Reshaping a minibinder against dihydrofolate reductase

The surface this binder covered on dihydrofolate reductase from Actinomycetota was a hydrophobic cleft, floored by strands and bordered by helices and loops rich in acidic and polar residues. The binder, a helical protein of 76 residues, laid its third helix along that border and reached into the cleft with the end of its fifth. Nothing was measured: all the structures and outcomes here came from computation.

The target sequence: MKTVYYTASSLDGYIVDENQSLDWLTSRDITPDGPFGYEQFIETIGVLVMGASTYEWVVEHGDWSYDQPAWVLTHRPEIAAESHPMQVFSGDVAELHPELVAAAGGKDVWVVGGGDVAAQFVAADLIDEIIVSYAPCTLGVGSRVLPMRSEWVLDDCARNGDFVCARWKRPVLHT

The starting binder: MLSREELRKMSREELLELLAKYEKEREKADKKGKKEIQRYLIIIAQTIFREHPEFYERKGSEAFPLAIRALRKLFF

Co-folded model of the target and the binder:
């Protein structure tokens, strides 16, 4: 069981452009059943956690298609929709994390994003793995994939179409 | 289902019709069929955005939300 930040980024470290769009990702060659692909990843996940902006983006851009329970970090409980099986939370992510682990039922916890939420989990030493698929572009501005200083150990990487995908692990304490 | 090479030869309108058709088929399919059709929807949407870049303007096309929904399943 792990807590994982799985996302895509531009080469220069952004997860959305300044217009909150995914245009920079949509024309690229990548397959969901290829290396580091979403199809295999989502089967390992027992629970989701995301920020309010990520939640609102998902709701605006399609149906809620997740079978797993989800938490949304927000101070606005009114964003909860009856049709979406999610809970709201505000406060310290370290207090939430045991509930996420329990809800995951022996599977992994997926920190969906954004980068500011992922940074809260990293600062609390709660992220075991970061998986990033890098698109073949730079954006220059936007929301950072992980807006903080941190250190990781490369575990594995592979090409998936036009993307360079990598898994980074938390450094071991005794090394 | 058409190959990526065959899809690249289709017009924007043909690709949008194919996208809408297979979204309806996905809703009716069993679990295995839903995965297979979802992969195809992603390929169709990728072809639209790659070969017909004017679609990026996000005008009030009914097919734009369907294409974005399919592409979302690459990452979210």
């Amino acid at each position: 069981m792990k807590t994982v930040y799985y996302t895509a980024s531009s080469l220069d470290g952004y997860i959305v452009d300044e217009n909150q769009s995914l245009d920079w990702l949509t024309s690229r060659d990548i397959t969901p059943d290829g290396p580091f692909g979403y199809e295999q990843f989502i089967e390992t996940i027992g629970v989701l956690v995301m920020g309010a902006s990520t939640y609102e983006w998902v709701v605006e851009h399609g149906d809620w298609s997740y079978d797993q329970p989800a938490w949304v970090l927000t101070h606005r409980p009114e964003i909860a929709a009856e049709s979406h099986p999610m809970q709201v939370f505000s406060g310290d992510v370290a207090e939430l994390h045991p509930e996420l682990v329990a809800a995951a039922g022996g599977k992994d916890v997926w920190v969906v994003g954004g980068g500011d939420v992922a940074a809260q989990f990293v600062a609390a030493d709660l992220i075991d793995e970061i998986i990033v698929s890098y698109a073949p572009c730079t954006l220059g501005v936007g929301s950072r994939v992980l807006p903080m200083r941190s250190e990781w150990v490369l575990d594995d990487c592979a090409r998936n179409g036009d993307f360079v995908c990598a898994r980074w692990k938390r450094p071991v304490l005794h090394t | 289902m058409l190959s990526r090479e065959e899809l690249r030869k289709m017009s924007r309108e043909e690709l949008l019709e194919l996208l809408a058709k297979y979204e309806k088929e996905r809703e009716k399919a069993d679990k295995k069929g839903k995965k297979e059709i979802q992969r195809y929807l992603i390929i169709i949407a990728q072809t639209i955005f790659r070969e017909h870049p004017e679609f990026y303007e996000r005008k009030g096309s009914e097919a734009f939300p369907l294409a974005i929904r399919a592409l979302r399943k690459l990452f979210f």

Each variant was made from the running best, initially the starting binder, and its replacements were kept only if the prediction improved.

The predicted affinity of the leucine 71 to threonine variant came out about even with the running best. Both side chains rested against the target's Thr26 from the binder's fifth helix, suggesting that this contact did not need a large hydrophobic residue. Leucine stayed.

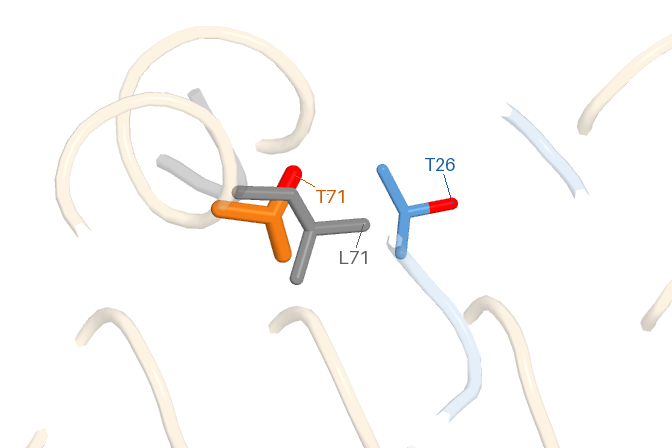
Leucine 71 to threonine beside target Thr26, with the old side chain gray, the new one orange and the target blue. These views use one predicted model apiece and draw its polar contacts as dashes; only those that persist from model to model count as bonds in the text.

With threonine 47 to alanine, leucine 74 to alanine and phenylalanine 76 to leucine, predicted affinity fell. The binder's Thr47 had made no steady contact, but Leu74 had touched target Ile30, and the terminal Phe76 had nestled against target Leu22, Trp57 and Val112. The variant could not be placed reliably, leaving the responsible replacement unclear.

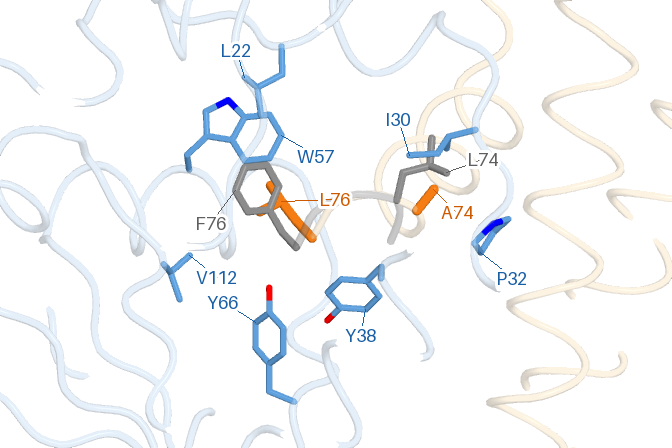
Phenylalanine 76 to leucine and leucine 74 to alanine near target Leu22, Ile30 and Trp57.

In the variant combining isoleucine 68 to phenylalanine with phenylalanines 75 and 76 to tyrosine, the binder's modelled hold was weaker. Its Ile68 had leaned on target His61, while Phe75 had sat among target Ala8, Leu25, Ile30 and Phe163. Burying hydroxyl groups in the cleft may have been costly, but no dependable arrangement emerged to support that reading.

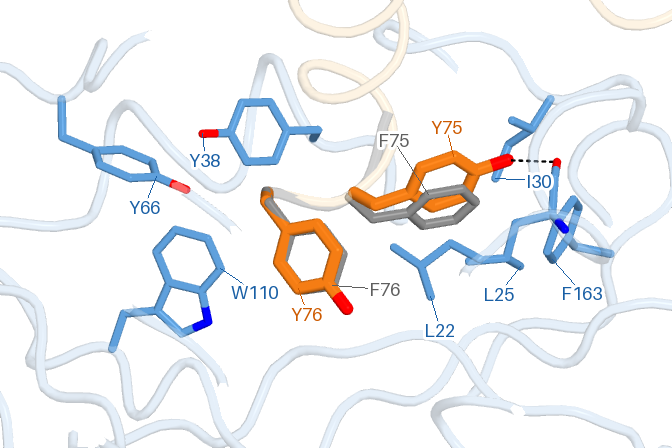
Phenylalanines 75 and 76 to tyrosine among target Leu22, Leu25, Ile30 and Phe163.

The predicted interface for glutamine 46 to asparagine was far worse than that of the running best. From the third helix, glutamine had hydrogen bonded to the backbone of target Arg28 and Ile30. Asparagine carries the same amide on a chain one carbon shorter and probably could not reach, which would explain why the binder's placement became uncertain.

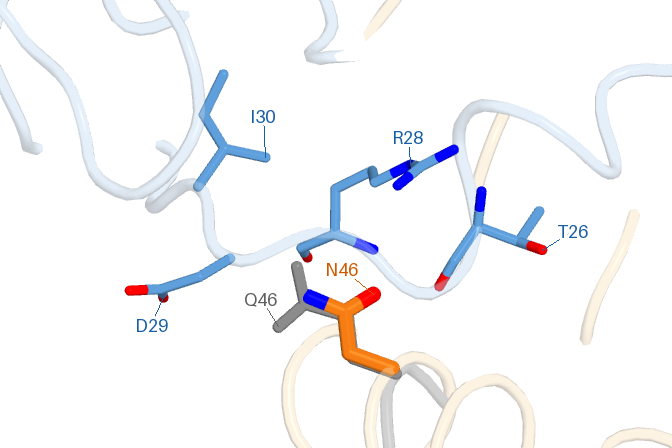
Glutamine 46 to asparagine, overlaid on the earlier pose beside target Arg28 and Ile30.

Arginine 39 to asparagine was predicted to make the binder less potent. This third-helix arginine had formed salt bridges with target Asp33 and Glu39. The variant had no clear binding position, plausibly because a short, neutral amide supplied neither the charge nor the reach for those acids.

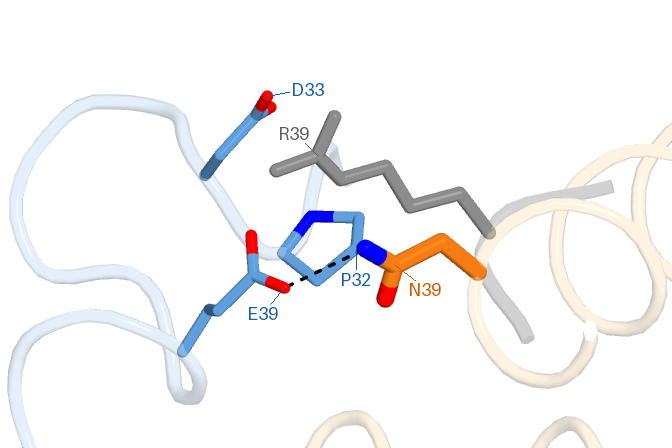
Arginine 39 to asparagine near target Pro32, Asp33 and Glu39.

The model suggested that lysine 35 to arginine, proline 65 to lysine and phenylalanine 76 to leucine together greatly enhanced recognition of the target. The binder's Arg35 kept the salt bridge to target Glu43 and added contact with Glu39. Its Leu76 retained backbone hydrogen bonds to target Tyr38 and Tyr66 and stayed against Trp57, exchanging Leu22 and Val112 for Trp110. Binder Lys65 only grazed target Glu60, although removing proline may have steadied the fifth helix. No replacement could be credited alone, and all three entered the running best.

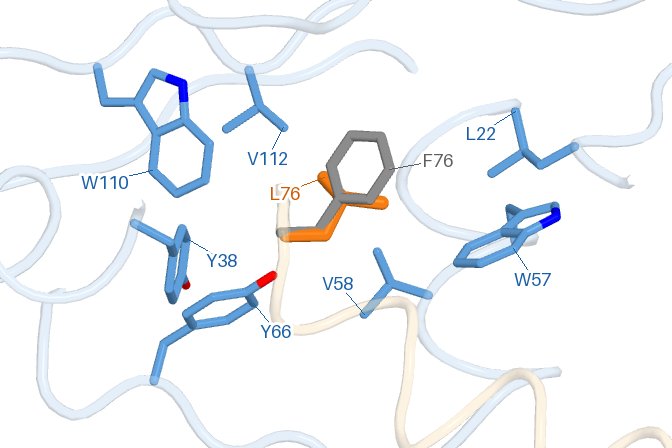
Phenylalanine 76 to leucine among target Tyr38, Trp57, Tyr66 and Trp110.

The computed affinity of the variant with arginine 35 to tyrosine, phenylalanine 49 to serine and arginine 50 to aspartate came out far behind. The original residues had, respectively, paired with target Glu43, covered Thr26 and Ser27, and bonded to the backbone of Ser27. No trustworthy complex was predicted. Removing two positive charges and adding a negative one probably suited this acidic surface poorly.

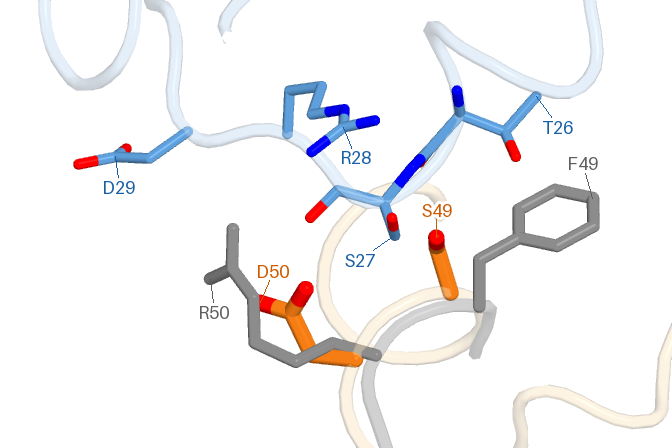
Phenylalanine 49 to serine and arginine 50 to aspartate, overlaid on the earlier pose near target Thr26, Ser27 and Asp29.

For arginine 50 to threonine, lysine 65 to leucine and phenylalanine 75 to arginine, expected affinity dropped sharply. The binder's Phe75 had occupied a largely nonpolar pocket, so a charge there was a likely culprit. Losing its Arg50 bond to target Ser27 could also have mattered, and the variant's position was too uncertain to tell.

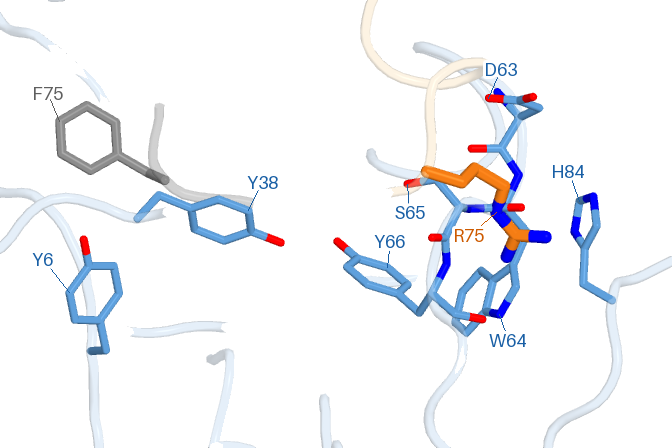
Phenylalanine 75 to arginine, overlaid on the earlier pose with target Tyr6, Tyr38, Asp63 and Tyr66.

In the tyrosine 56 to phenylalanine variant, the binder's predicted hold was essentially unchanged. This fourth-helix ring still lay against target Asp23, and simple contact with Thr26 replaced a hydrogen bond. The hydroxyl appeared dispensable, but without a gain, tyrosine stayed.

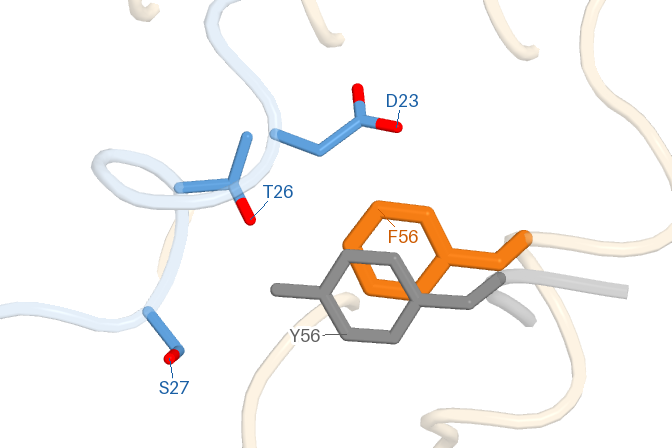
Tyrosine 56 to phenylalanine beside target Asp23, Thr26 and Ser27.

The modelled interface for phenylalanine 49 to histidine was worse than that of the running best. Histidine kept contact with target Ser27 but lost Thr26, and the binder's neighboring Gln46 and Arg50 each lost a hydrogen bond to the target backbone. The larger, less polar phenyl ring may have helped seat this stretch of the third helix.

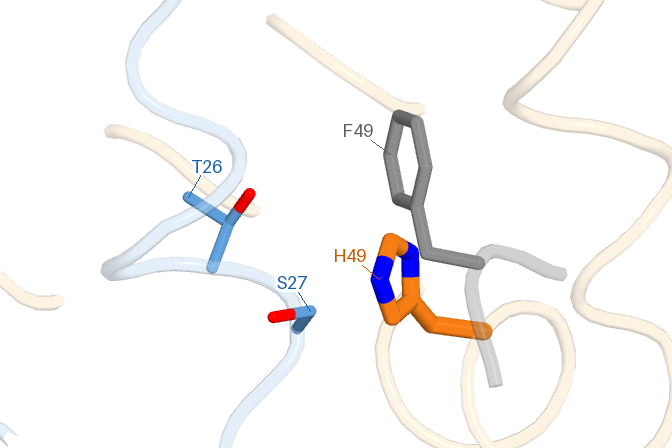
Phenylalanine 49 to histidine beside target Thr26 and Ser27.

Arginine 72 to methionine rendered the binder more potent in the prediction. From the fifth helix, arginine had touched target Trp57 and hydrogen bonded to Ser65 and the backbone of Val58 and Asp63. Methionine gave up those bonds and settled against target Leu22 and Trp57, while binder Arg50 gained a salt bridge to target Asp162. A flexible, nonpolar chain perhaps suited this spot because it is easier to remove from water than a charged one. Met72 joined the running best.

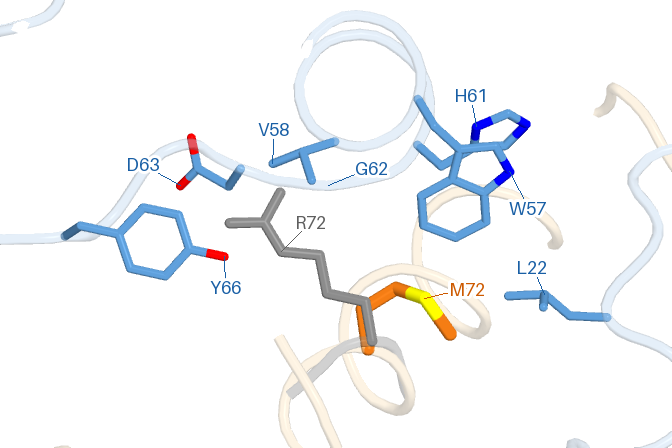
Arginine 72 to methionine near target Leu22, Trp57, Val58 and Asp63.

The model indicated that threonine 47 to alanine, tyrosine 56 to phenylalanine and isoleucine 68 to leucine hindered recognition. Binder position 47 made no steady contact either way, and position 68 only brushed the target, yet Gln46 and Arg50 lost their bonds to the backbone of target Arg28 and Ser27. Since Phe56 alone had been tolerated, an indirect effect of the other replacements was possible.

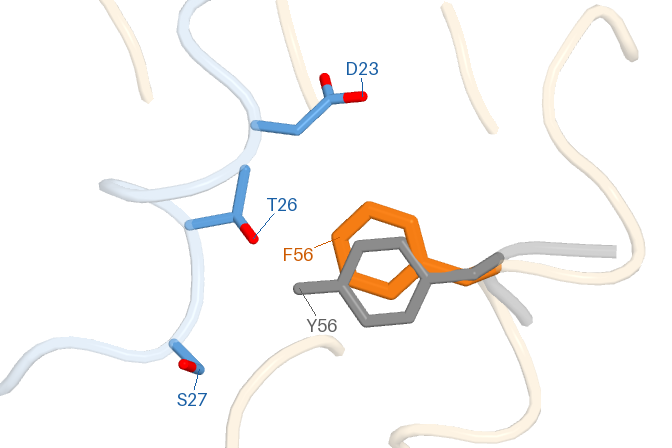
Tyrosine 56 to phenylalanine with target Asp23, Thr26 and Ser27.

Tried alone on the running best that now carried Met72, tyrosine 56 to phenylalanine came out about even in predicted affinity. The ring again touched target Asp23 and Thr26, supporting the idea that it had not caused the preceding loss by itself. It was not kept.

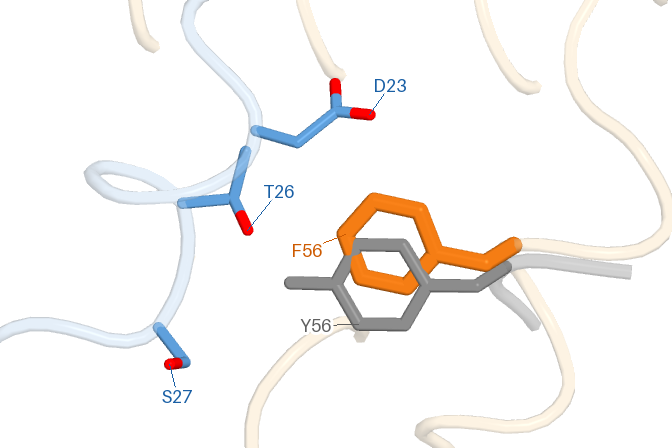
Tyrosine 56 to phenylalanine alongside target Asp23, Thr26 and Ser27.

With isoleucine 48 to leucine, tyrosine 56 to phenylalanine and leucine 74 to alanine, computed affinity fell. The binder's Leu74 had lain across target Ile30, Thr31 and Pro32, whereas alanine only skimmed Ile30 and Tyr38. Binder position 48 had no steady contact before or after. New interactions also appeared, including a salt bridge from Arg50 to target Asp29, so the contacts did not clearly explain the decline.

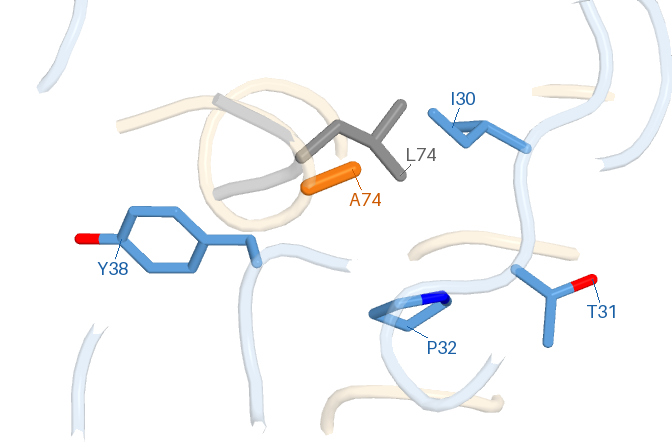
Leucine 74 to alanine near target Ile30, Thr31, Pro32 and Tyr38.

In the variant with tyrosine 56 to phenylalanine, leucine 71 to threonine and leucine 74 to alanine, the binder's predicted hold was stronger. Its Phe56 met target Leu22 and Asp23, Thr71 stayed on target Thr26, and Ala74 again made only glancing contact. Elsewhere, binder Arg4, Arg39 and Gln46 gained contacts with target Asp29, Pro32 and Arg28, respectively, though Arg50 lost its bond to target Ser27. Two smaller side chains on the fifth helix may have let the binder settle differently, but the gain could only be assigned to the combination. All three were kept.

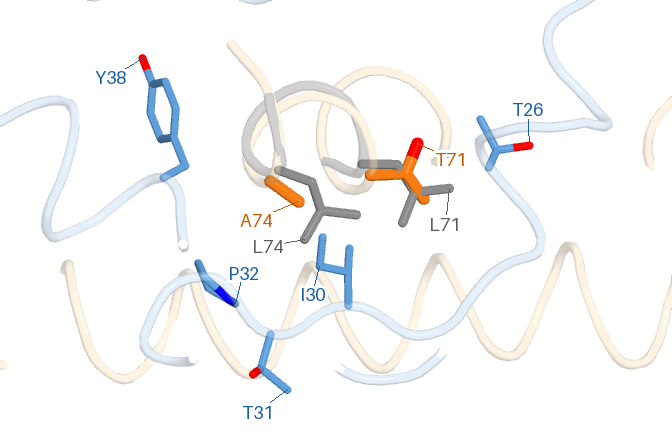
Leucine 74 to alanine and leucine 71 to threonine near target Thr26, Ile30 and Tyr38.

This variant was the overall best, predicted to bind far better than the start. It carried Arg35, Phe56, Lys65, Thr71, Met72, Ala74 and Leu76.

The final sequence: MLSREELRKMSREELLELLAKYEKEREKADKKGKREIQRYLIIIAQTIFREHPEFFERKGSEAFKLAIRATMKAFL

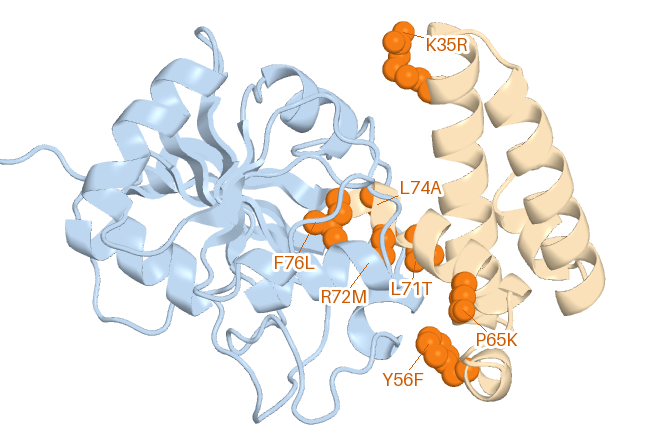
The final complex, with the target pale blue, the binder pale orange and the replaced side chains as orange spheres.

Along this target's border, the predictions favored long polar side chains on the binder's third helix: arginine at 39 for the acids, glutamine at 46 for the exposed loop backbone, and probably positive charges at 35 and 50. Beside them, phenylalanine at 49 fared better than histidine. In and around the cleft, they favored nonpolar binder residues, namely methionine at 72 and, on the evidence of combined replacements only, phenylalanine at 75 and leucine at 76. Binder position 56 accepted either tyrosine or phenylalanine, 71 accepted leucine or threonine, and alanine at 74 appeared in both losing and winning combinations. The predictions argued against shortening the side chains at 39 or 46 and, less directly, against making the third helix more acidic or putting polar groups into the pocket around the binder's Phe75.